# Designing a minibinder against a Chloroflexota cyclic nucleotide-binding protein

The surface this binder covers is part helix and part loop, with a largely nonpolar middle and charged side chains around the rim. It belongs to a cyclic nucleotide-binding domain-containing protein from Chloroflexota, and the sequence here may be just one domain of it. The binder is an 89-residue helical miniprotein. All structures and binding effects below are computed from modelled interfaces, not measured.

Target sequence: MVTTERLKEAGIFQGISDKEMQMVRSSVVSVRQVPEGKVIFSENEESANLYVVDSGRVNLDIEAVPDTHLQVASLTHNAVFGWEALVPPYRYTTTARAVSNSTLIELDGAKMRRLCESHPDICARVMEHVVRIAADQLAATRQQMFMLLHSK

Starting binder: MSLEELARKYIAAAERIVGNPEGLTRGEQALYHYLEYLARPLLETDDPRRRRALIRVIKAVMRVLARYSPEMAEHYEEFLEFLREEERQ

Here is the predicted structure of the unmutated complex.
């Protein structure tokens, strides 16, 4: 069982009260073990779930040109990925792969979106952090593409 | 300029930009779609809590898009000025 205390440690839930976290906790689907090498989701797949890394390491990559994969992020404990589950058009913008044996907390995107409709103040605080995650990934993506175009 | 007028402006800009997405990363496209998604309810809701929540996230999204789009940078500065005027009243 994922406690509200554990979930609150994830960066996107910073500043959310213990009482408010009870509502977020209802969105937890599972605690999932993924072996090294497992693809968690792929670029352009429908984004059903958001994830928190509990342990291990997950890399996010894009295929900038055919057969060329660029690493956008490498994520460990408490990192959040799969933010696209909360943001239209609900399609993953990266491929996520476990690069070591990993444990993931899996959150249902549809349930989180319903929480946003019923509790907009909670949602706004969460989504500010989600936007920062997206911004960091966007900045990293643009940097990697710049380096690709100017590689020697 | 009212909040509703600004919202219509940002919806129109987002729609136009994603309608011609050449040169945009998938992440940028998602954030433009999100800007539209956030701005449309501003045209329909009188709930002050919901309006404040939407404004908060729109500000965050526009700040990001402003880094990569001169047009969005102008919109973002306009939005910040609107917010400052609201605070003075």
């Amino acid at each position: 069982m994922v406690t509200t205390e554990r979930l609150k440690e994830a960066g996107i839930f910073q500043g959310i009260s213990d009482k408010e976290m009870q509502m977020v906790r209802s969105s937890v689907v599972s605690v999932r073990q993924v072996p090294e090498g497992k693809v968690i989701f792929s670029e352009n797949e429908e984004s059903a779930n958001l994830y928190v890394v509990d342990s291990g390491r997950v890399n996010l990559d894009i295929e900038a040109v055919p057969d060329t994969h660029l690493q956008v992020a490498s994520l460990t404990h408490n990192a959040v990925f799969g933010w696209e589950a909360l943001v239209p058009p609900y399609r993953y913008t990266t491929t996520a792969r476990a690069v070591s044996n990993s444990t993931l907390i899996e959150l249902d995107g549809a349930k989180m979106r319903r929480l946003c409709e019923s509790h907009p103040d909670i949602c706004a605080r969460v989504m500010e952090h989600v936007v920062r995650i997206a911004a960091d990934q966007l900045a990293a993506t643009r940097q990697q593409m710049f380096m690709l175009l100017h590689s020697k | 300029m009212s909040l509703e007028e600004l919202a219509r402006k940002y919806i129109a800009a987002a729609e136009r930009i994603v309608g011609n997405p050449e040169g945009l990363t998938r992440g940028e496209q998602a954030l433009y779609h999100y800007l539209e998604y956030l701005a449309r309810p501003l045209l329909e809701t009188d709930d002050p809590r919901r309006r404040r929540a939407l404004i908060r996230v729109i500000k965050a999204v526009m700040r990001v898009l402003a880094r990569y789009s001169p047009e969005m940078a102008e919109h973002y500065e306009e939005f910040l000025e609107f917010l400052r005027e609201e605070e003075r009243q």

The binder's second helix lies against the target's loops around E43, P88 and T93, while its third follows the target's helical stretch from P120 to R142. Each design below is made from the best design so far and compared with it. Changes always refer to binder residues.

## 1. R26P and Y37E

The R26P/Y37E variant's predicted affinity seems lower than that of the starting binder. R26, at the start of helix 2, forms a salt bridge with target E43, hydrogen bonds to N44 and rests against T93. Proline has neither the charge nor the reach, and keeps only T93. Further along the helix, E37 still touches target P88, as the tyrosine does, and adds a hydrogen bond to Y90. The lost salt bridge is a likely cost, though the pairing prevents a firm assignment. Neither change is kept.

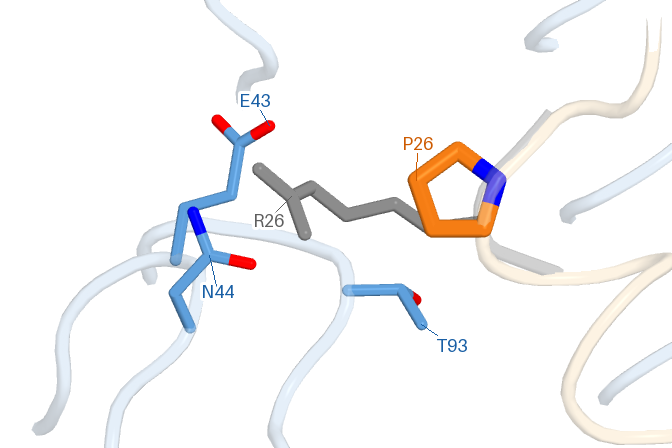
R26P near target E43, N44 and T93, with the old side chain in gray, the new one in orange and target residues in blue. Each close-up shows one of several predicted models, with close polar atoms joined by dashes; the text counts only contacts that most of the models share.

## 2. T45S

For T45S, the predicted change in binding is essentially nil. This position is in the loop between binder helices 2 and 3, and neither threonine nor serine makes lasting contact with the target. Removing a methyl group here presumably gives the interface nothing to respond to. T45 stays.

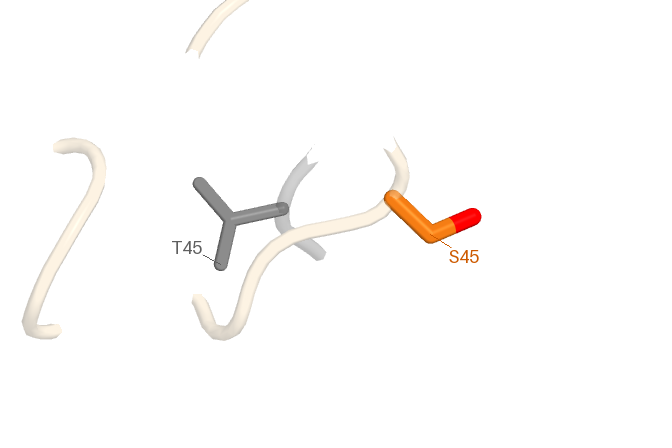
T45S, with no target residue near enough to draw.

## 3. G19A and T25V

G19A and T25V, placed together in the starting binder, shift predicted binding favorably. Position 19 is in helix 1 and has no stable target contact either way, although alanine generally supports a helix better than glycine. In the loop before helix 2, T25 lies against target L138, whereas V25 lies against T141. Valine swaps a hydroxyl for a methyl, which may suit this partly nonpolar helix face. Either change could be responsible, and both carry forward in the new best design so far.

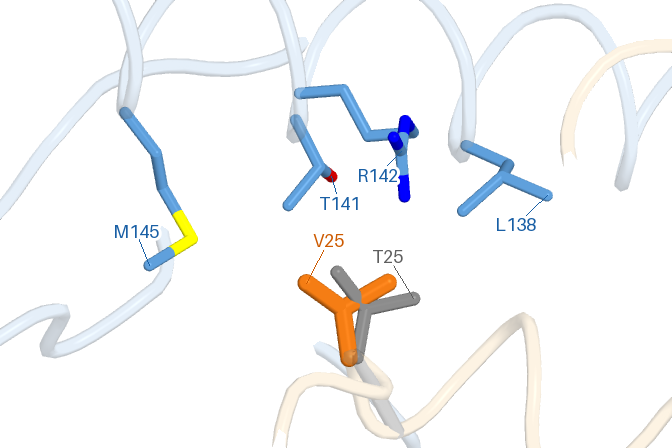
T25V beside target L138, T141, R142 and M145.

## 4. L31F and R67I

After L31F and R67I, the modelled interface is plausibly much less stable. L31 in helix 2 only grazes target A134 and L138. Phenylalanine presses against both and reaches V131 and A135 too. Position 67 in helix 3 stays out of regular contact as arginine or isoleucine.

More contact need not mean a better fit: the rigid ring may crowd the target helix, or R67I may affect the binder's own structure. Both changes are dropped.

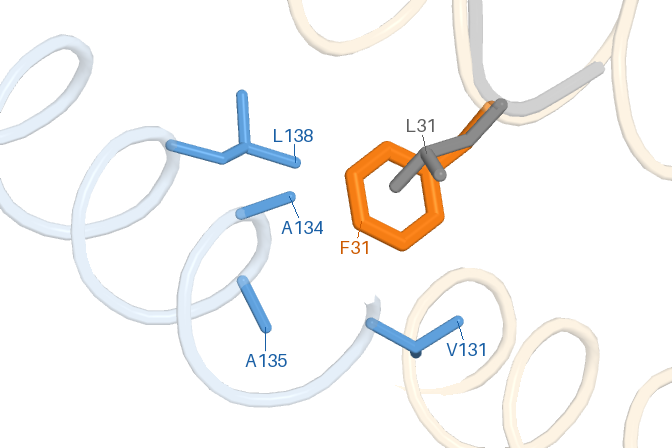
L31F and target V131, A134, A135 and L138.

## 5. H33F and A53T

In predicted binding, the H33F/A53T variant falls far short of the best design so far. Position 33 in helix 2 touches target P89 with either ring. A53 in helix 3 sits against target P120, and threonine adds a hydrogen bond to that residue's backbone, along with contacts to C123 and A124.

These contacts don't explain the loss. One possibility is that threonine, which branches close to the backbone, fits poorly where the helices approach closely, but H33F could also be responsible. Neither is retained.

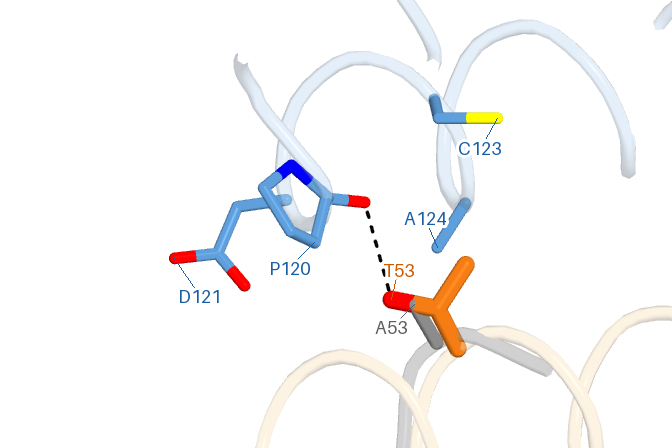
A53T alongside target P120, D121, C123 and A124.

## 6. G27Q

It would seem that G27Q leaves predicted affinity higher. Glycine, near the start of helix 2, hardly reaches target T93. Glutamine extends among target W83, T93, Q137, L138 and T141, and hydrogen bonds to both threonines. Nearby, binder V25 picks up target L138 and R142, while R26 gives up its hydrogen bond to N44.

The likely explanation is that glutamine fills an empty space with matching chemistry. Its methylenes can lie against nonpolar groups while its amide links the target's loop and helix. G27Q joins G19A and T25V in the best design so far.

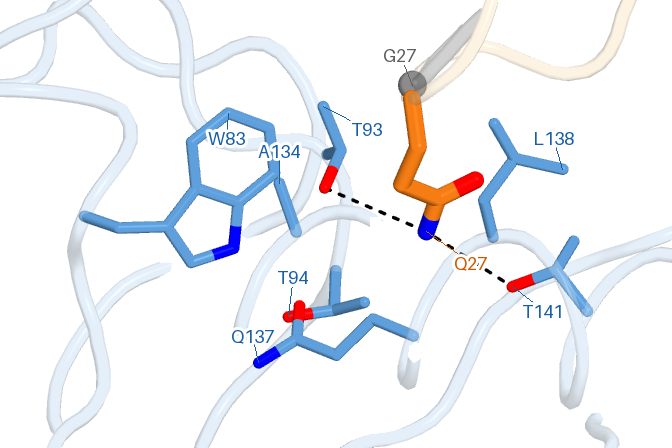
G27Q among target W83, T93, Q137, L138 and T141.

## 7. E28Q and Y34Q

With E28Q and Y34Q, predicted affinity appears lower than for the best design so far. Both positions are in helix 2. Q28 keeps the contact with target L138, but the salt bridge to R142 becomes a hydrogen bond from a neutral amide. Y34 spans target V87, P88 and M127, while Q34 holds only V87. Binder Q27 also stops packing against T141, though H33 and R50 gain contacts with target P88 and P120, respectively.

Losing either the charge pair or the ring's coverage could account for the result. E28 and Y34 stay.

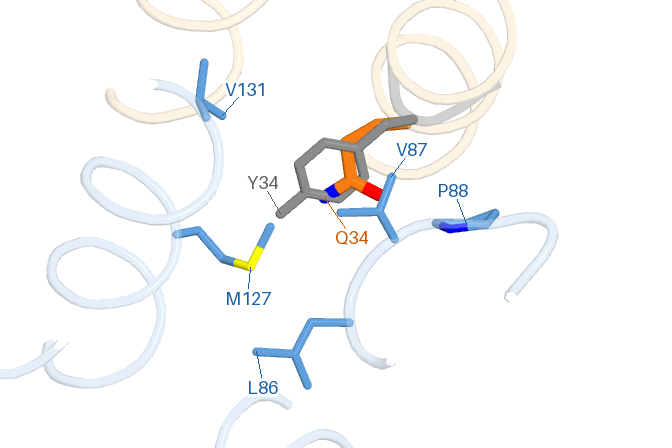
Y34Q near target V87, P88 and M127.

## 8. L31K

The predicted effect of L31K is a large decrease in binding. Leucine lightly brushes target A134 and L138, but with lysine the complex cannot be modelled reliably, so there are no new contacts to interpret. A reasonable inference is that a charge is unwelcome against this nonpolar face. Together with design 4, this suggests that position 31 is restrictive despite its light contact. Leucine remains.

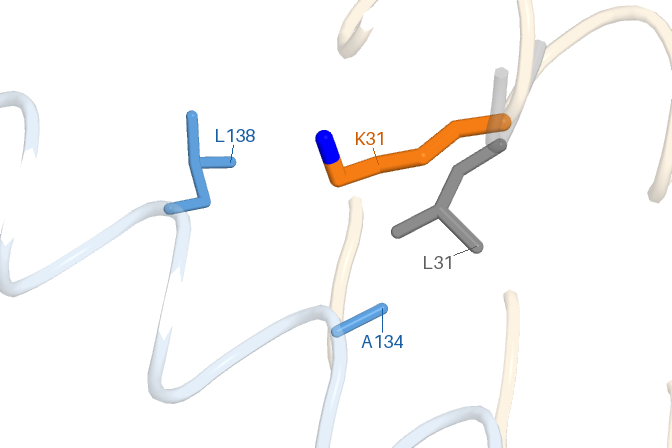
L31K with target A134 and L138.

## 9. Y37T and R49K

Putting Y37T and R49K into the best design so far leaves predicted binding about where it was. The much smaller T37 in helix 2 still reaches target P88. In helix 3, K49 preserves arginine's salt bridge to target D121 and also packs against it. Both partners remain engaged, which probably explains the tolerance. Neither change is adopted.

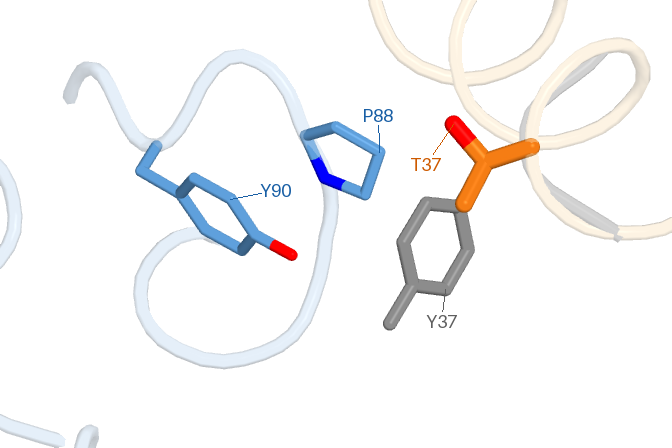
Y37T next to target P88 and Y90.

## 10. E28S and Y68F

The predicted interface looks far less stable after E28S and Y68F. Serine still touches target L138 but loses the salt bridge to R142. Near the end of helix 3, F68 keeps tyrosine's contacts with target L138 and R142 and adds A139.

The effects spread. Binder V25 loses R142, and Q27 loses its hydrogen bond to T93 and its packing against T141. R56 ends up near the similarly charged target R125. R26 recovering its bond to N44 and V64 reaching V131 apparently don't compensate. As in design 7, removing the charge from E28 is a suspect, but the missing tyrosine hydroxyl could matter too. Both changes are discarded.

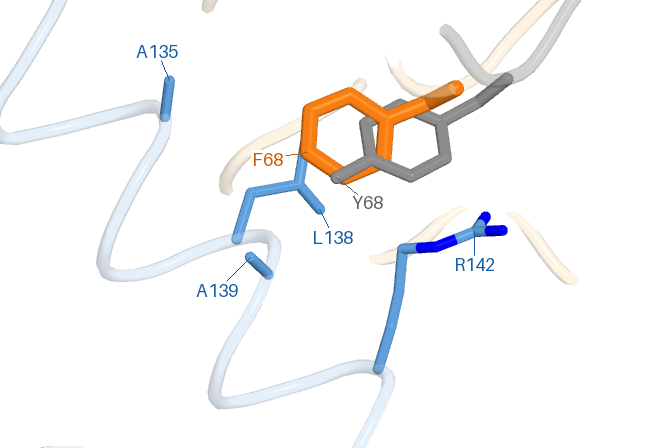
Y68F facing target A135, L138, A139 and R142.

## 11. Y37Q and A53S

The Y37Q/A53S variant roughly matches the best design so far in predicted binding. Q37 keeps target P88 and adds a hydrogen bond to Y90. S53 stays against target P120 and hydrogen bonds to the backbone of P120 and D121, while binder H33 gains contact with P88.

The new hydrogen bonds bring no net benefit, perhaps because they replace bonds to water. Serine's tolerance also fits the idea that position 53 wants something small. Y37 and A53 remain.

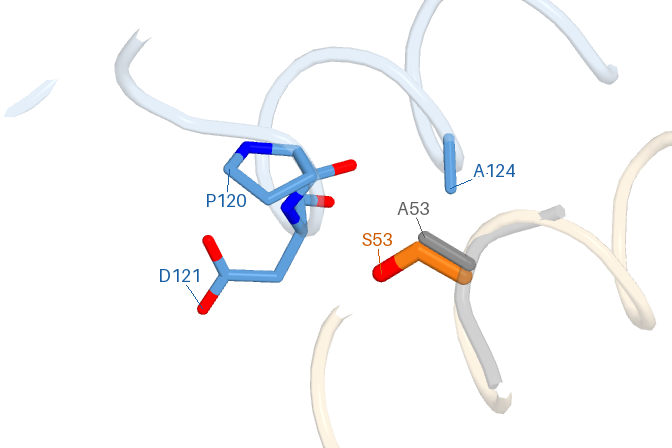
A53S by target P120, D121 and A124.

## 12. Q27L and A53I

Q27L with A53I appears to leave predicted affinity much lower. No dependable binding arrangement emerges, so only the old contacts offer guidance. Leucine cannot make the hydrogen bonds that Q27 forms with target T93 and T141. Isoleucine puts a bulky, branched group where alanine meets target P120, echoing the threonine in design 5. Either could be disruptive, and neither goes forward.

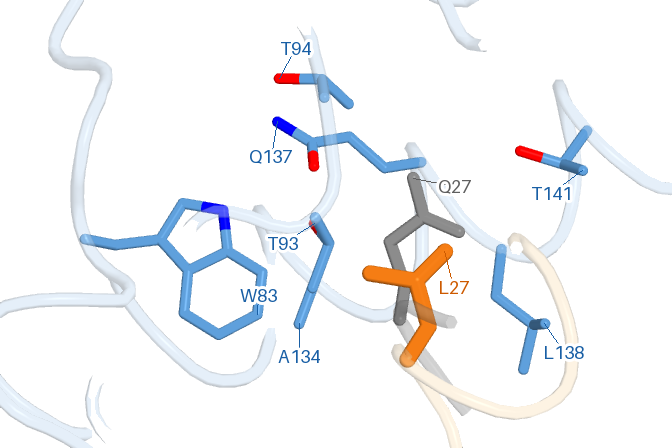
Q27L shown with target W83, T93, Q137, L138 and T141.

## 13. Y34V

The Y34V variant seemingly has lower predicted affinity than the best design so far. Valine keeps target V87 but loses P88 and M127. Binder Q27 also loses its T93 hydrogen bond and T141 packing, and V25 loses R142, despite added contacts from R26, L31 and H33.

This isolated change suggests that being nonpolar is not enough at position 34. The side chain probably has to span the gap between the target's loop and helix. Y34 is retained.

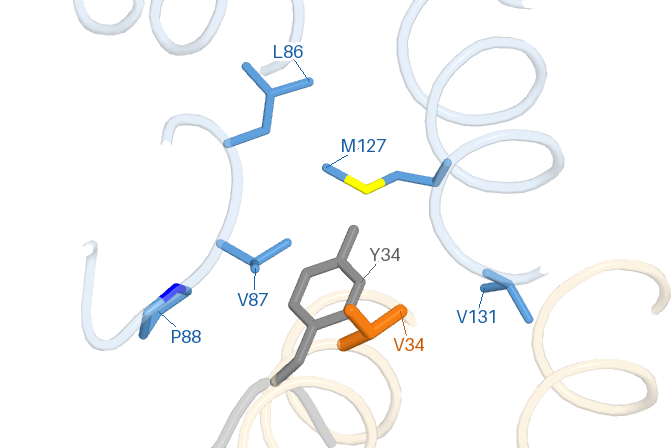
Y34V in the region of target V87, P88 and M127.

## 14. Y34F

Y34F registers almost no change in predicted binding. Phenylalanine preserves the contacts with target V87, P88 and M127 and adds V131, while binder R26 regains its hydrogen bond to N44. Set beside valine, this suggests that the ring does the work and the hydroxyl is dispensable. With no clear gain, tyrosine stays.

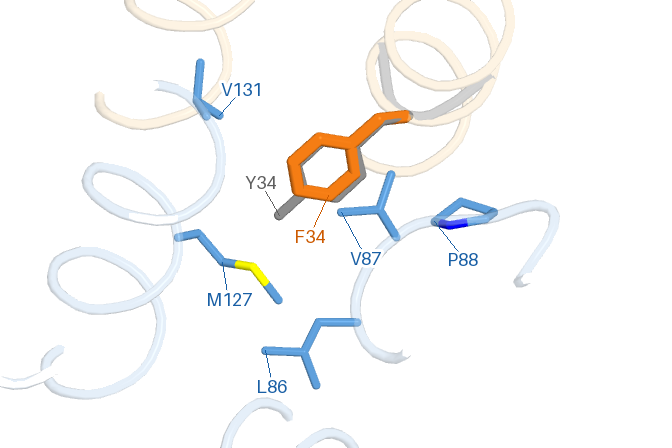
Y34F with target V87, P88, M127 and V131.

## 15. A60V

A60V, introduced into the best design so far, leaves predicted binding much as it was. Alanine in helix 3 touches target V131, and valine reaches E128 as well. Binder Y34 gains V131, but R63 comes close to target R132, another positive charge. Extra packing and repulsion may cancel, or both may be minor. A60 is kept.

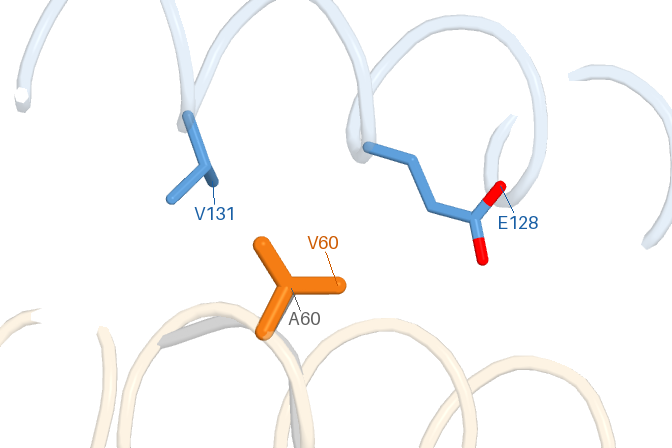
A60V opposite target E128 and V131.

## 16. R56H

With R56H, the modelled interface is plausibly as stable as before. R56 in helix 3 lies against target E128 and forms a salt bridge with it. Histidine substitutes a hydrogen bond and adds contact with A124. That appears to be an even trade, so this charge pair looks replaceable. R56 stays in place.

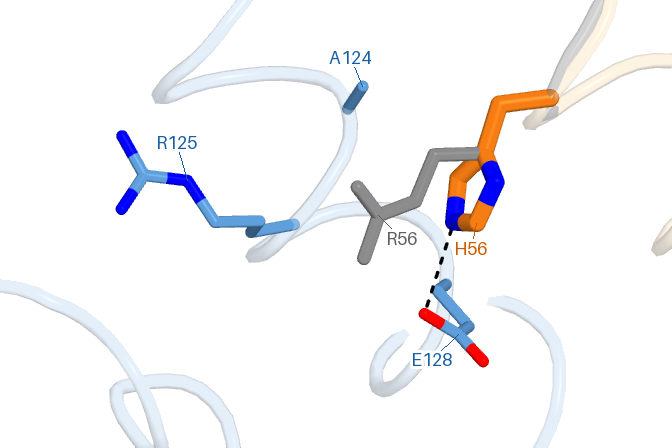
R56H close to target A124, R125 and E128.

## 17. Y34R

The Y34R variant's predicted binding trails the best design so far by a wide margin. Arginine reaches target V87 and M127 but loses P88, and binder Q27 no longer packs against T141. Binder H33 and R50 gain target P88 and P120, as in design 7.

Arginine has the length that valine lacks, but probably pays heavily for bringing a charge into a nonpolar patch. Among the residues tried here, only the aromatic ones maintain predicted binding. The change is not kept.

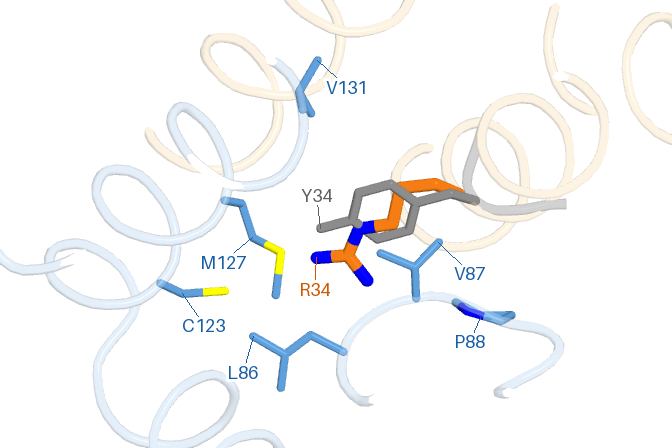
Y34R amid target V87, P88, C123, M127 and V131.

## What this target wants from a binder

The best design overall is design 6, carrying G19A, T25V and G27Q. It is predicted to bind far better than the starting binder, and its interface is modelled with confidence.

Final binder: MSLEELARKYIAAAERIVANPEGLVRQEQALYHYLEYLARPLLETDDPRRRRALIRVIKAVMRVLARYSPEMAEHYEEFLEFLREEERQ

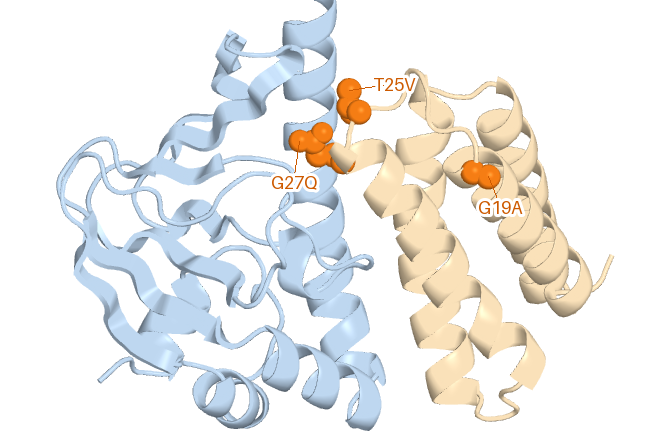
The final complex, with the target in pale blue, the binder in pale orange and the side chains that differ from the start as orange spheres.

The predictions favor glutamine at binder position 27, filling the space beside target W83 and L138 and hydrogen bonding to T93 and T141. They favor an uncharged aromatic ring at 34, across target V87, P88 and M127, and leucine at 31. A19 and V25 are favored as a pair.

With less certainty, because the evidence comes from paired changes, they favor keeping R26 opposite target E43, E28 opposite R142, and a small residue at 53 against P120. Binder A30, V57, V61 and V64 provide further nonpolar contact but go untested. Positions 37, 45, 49, 56 and 60 tolerate some substitution without predicted gain.

The predictions argue against positive charge at 31 or 34, shrinking the ring at 34, and possibly a bulky ring at 31 or branching at 53. Added contacts alone are a poor guide here, since several designs gain them with no improvement in predicted binding.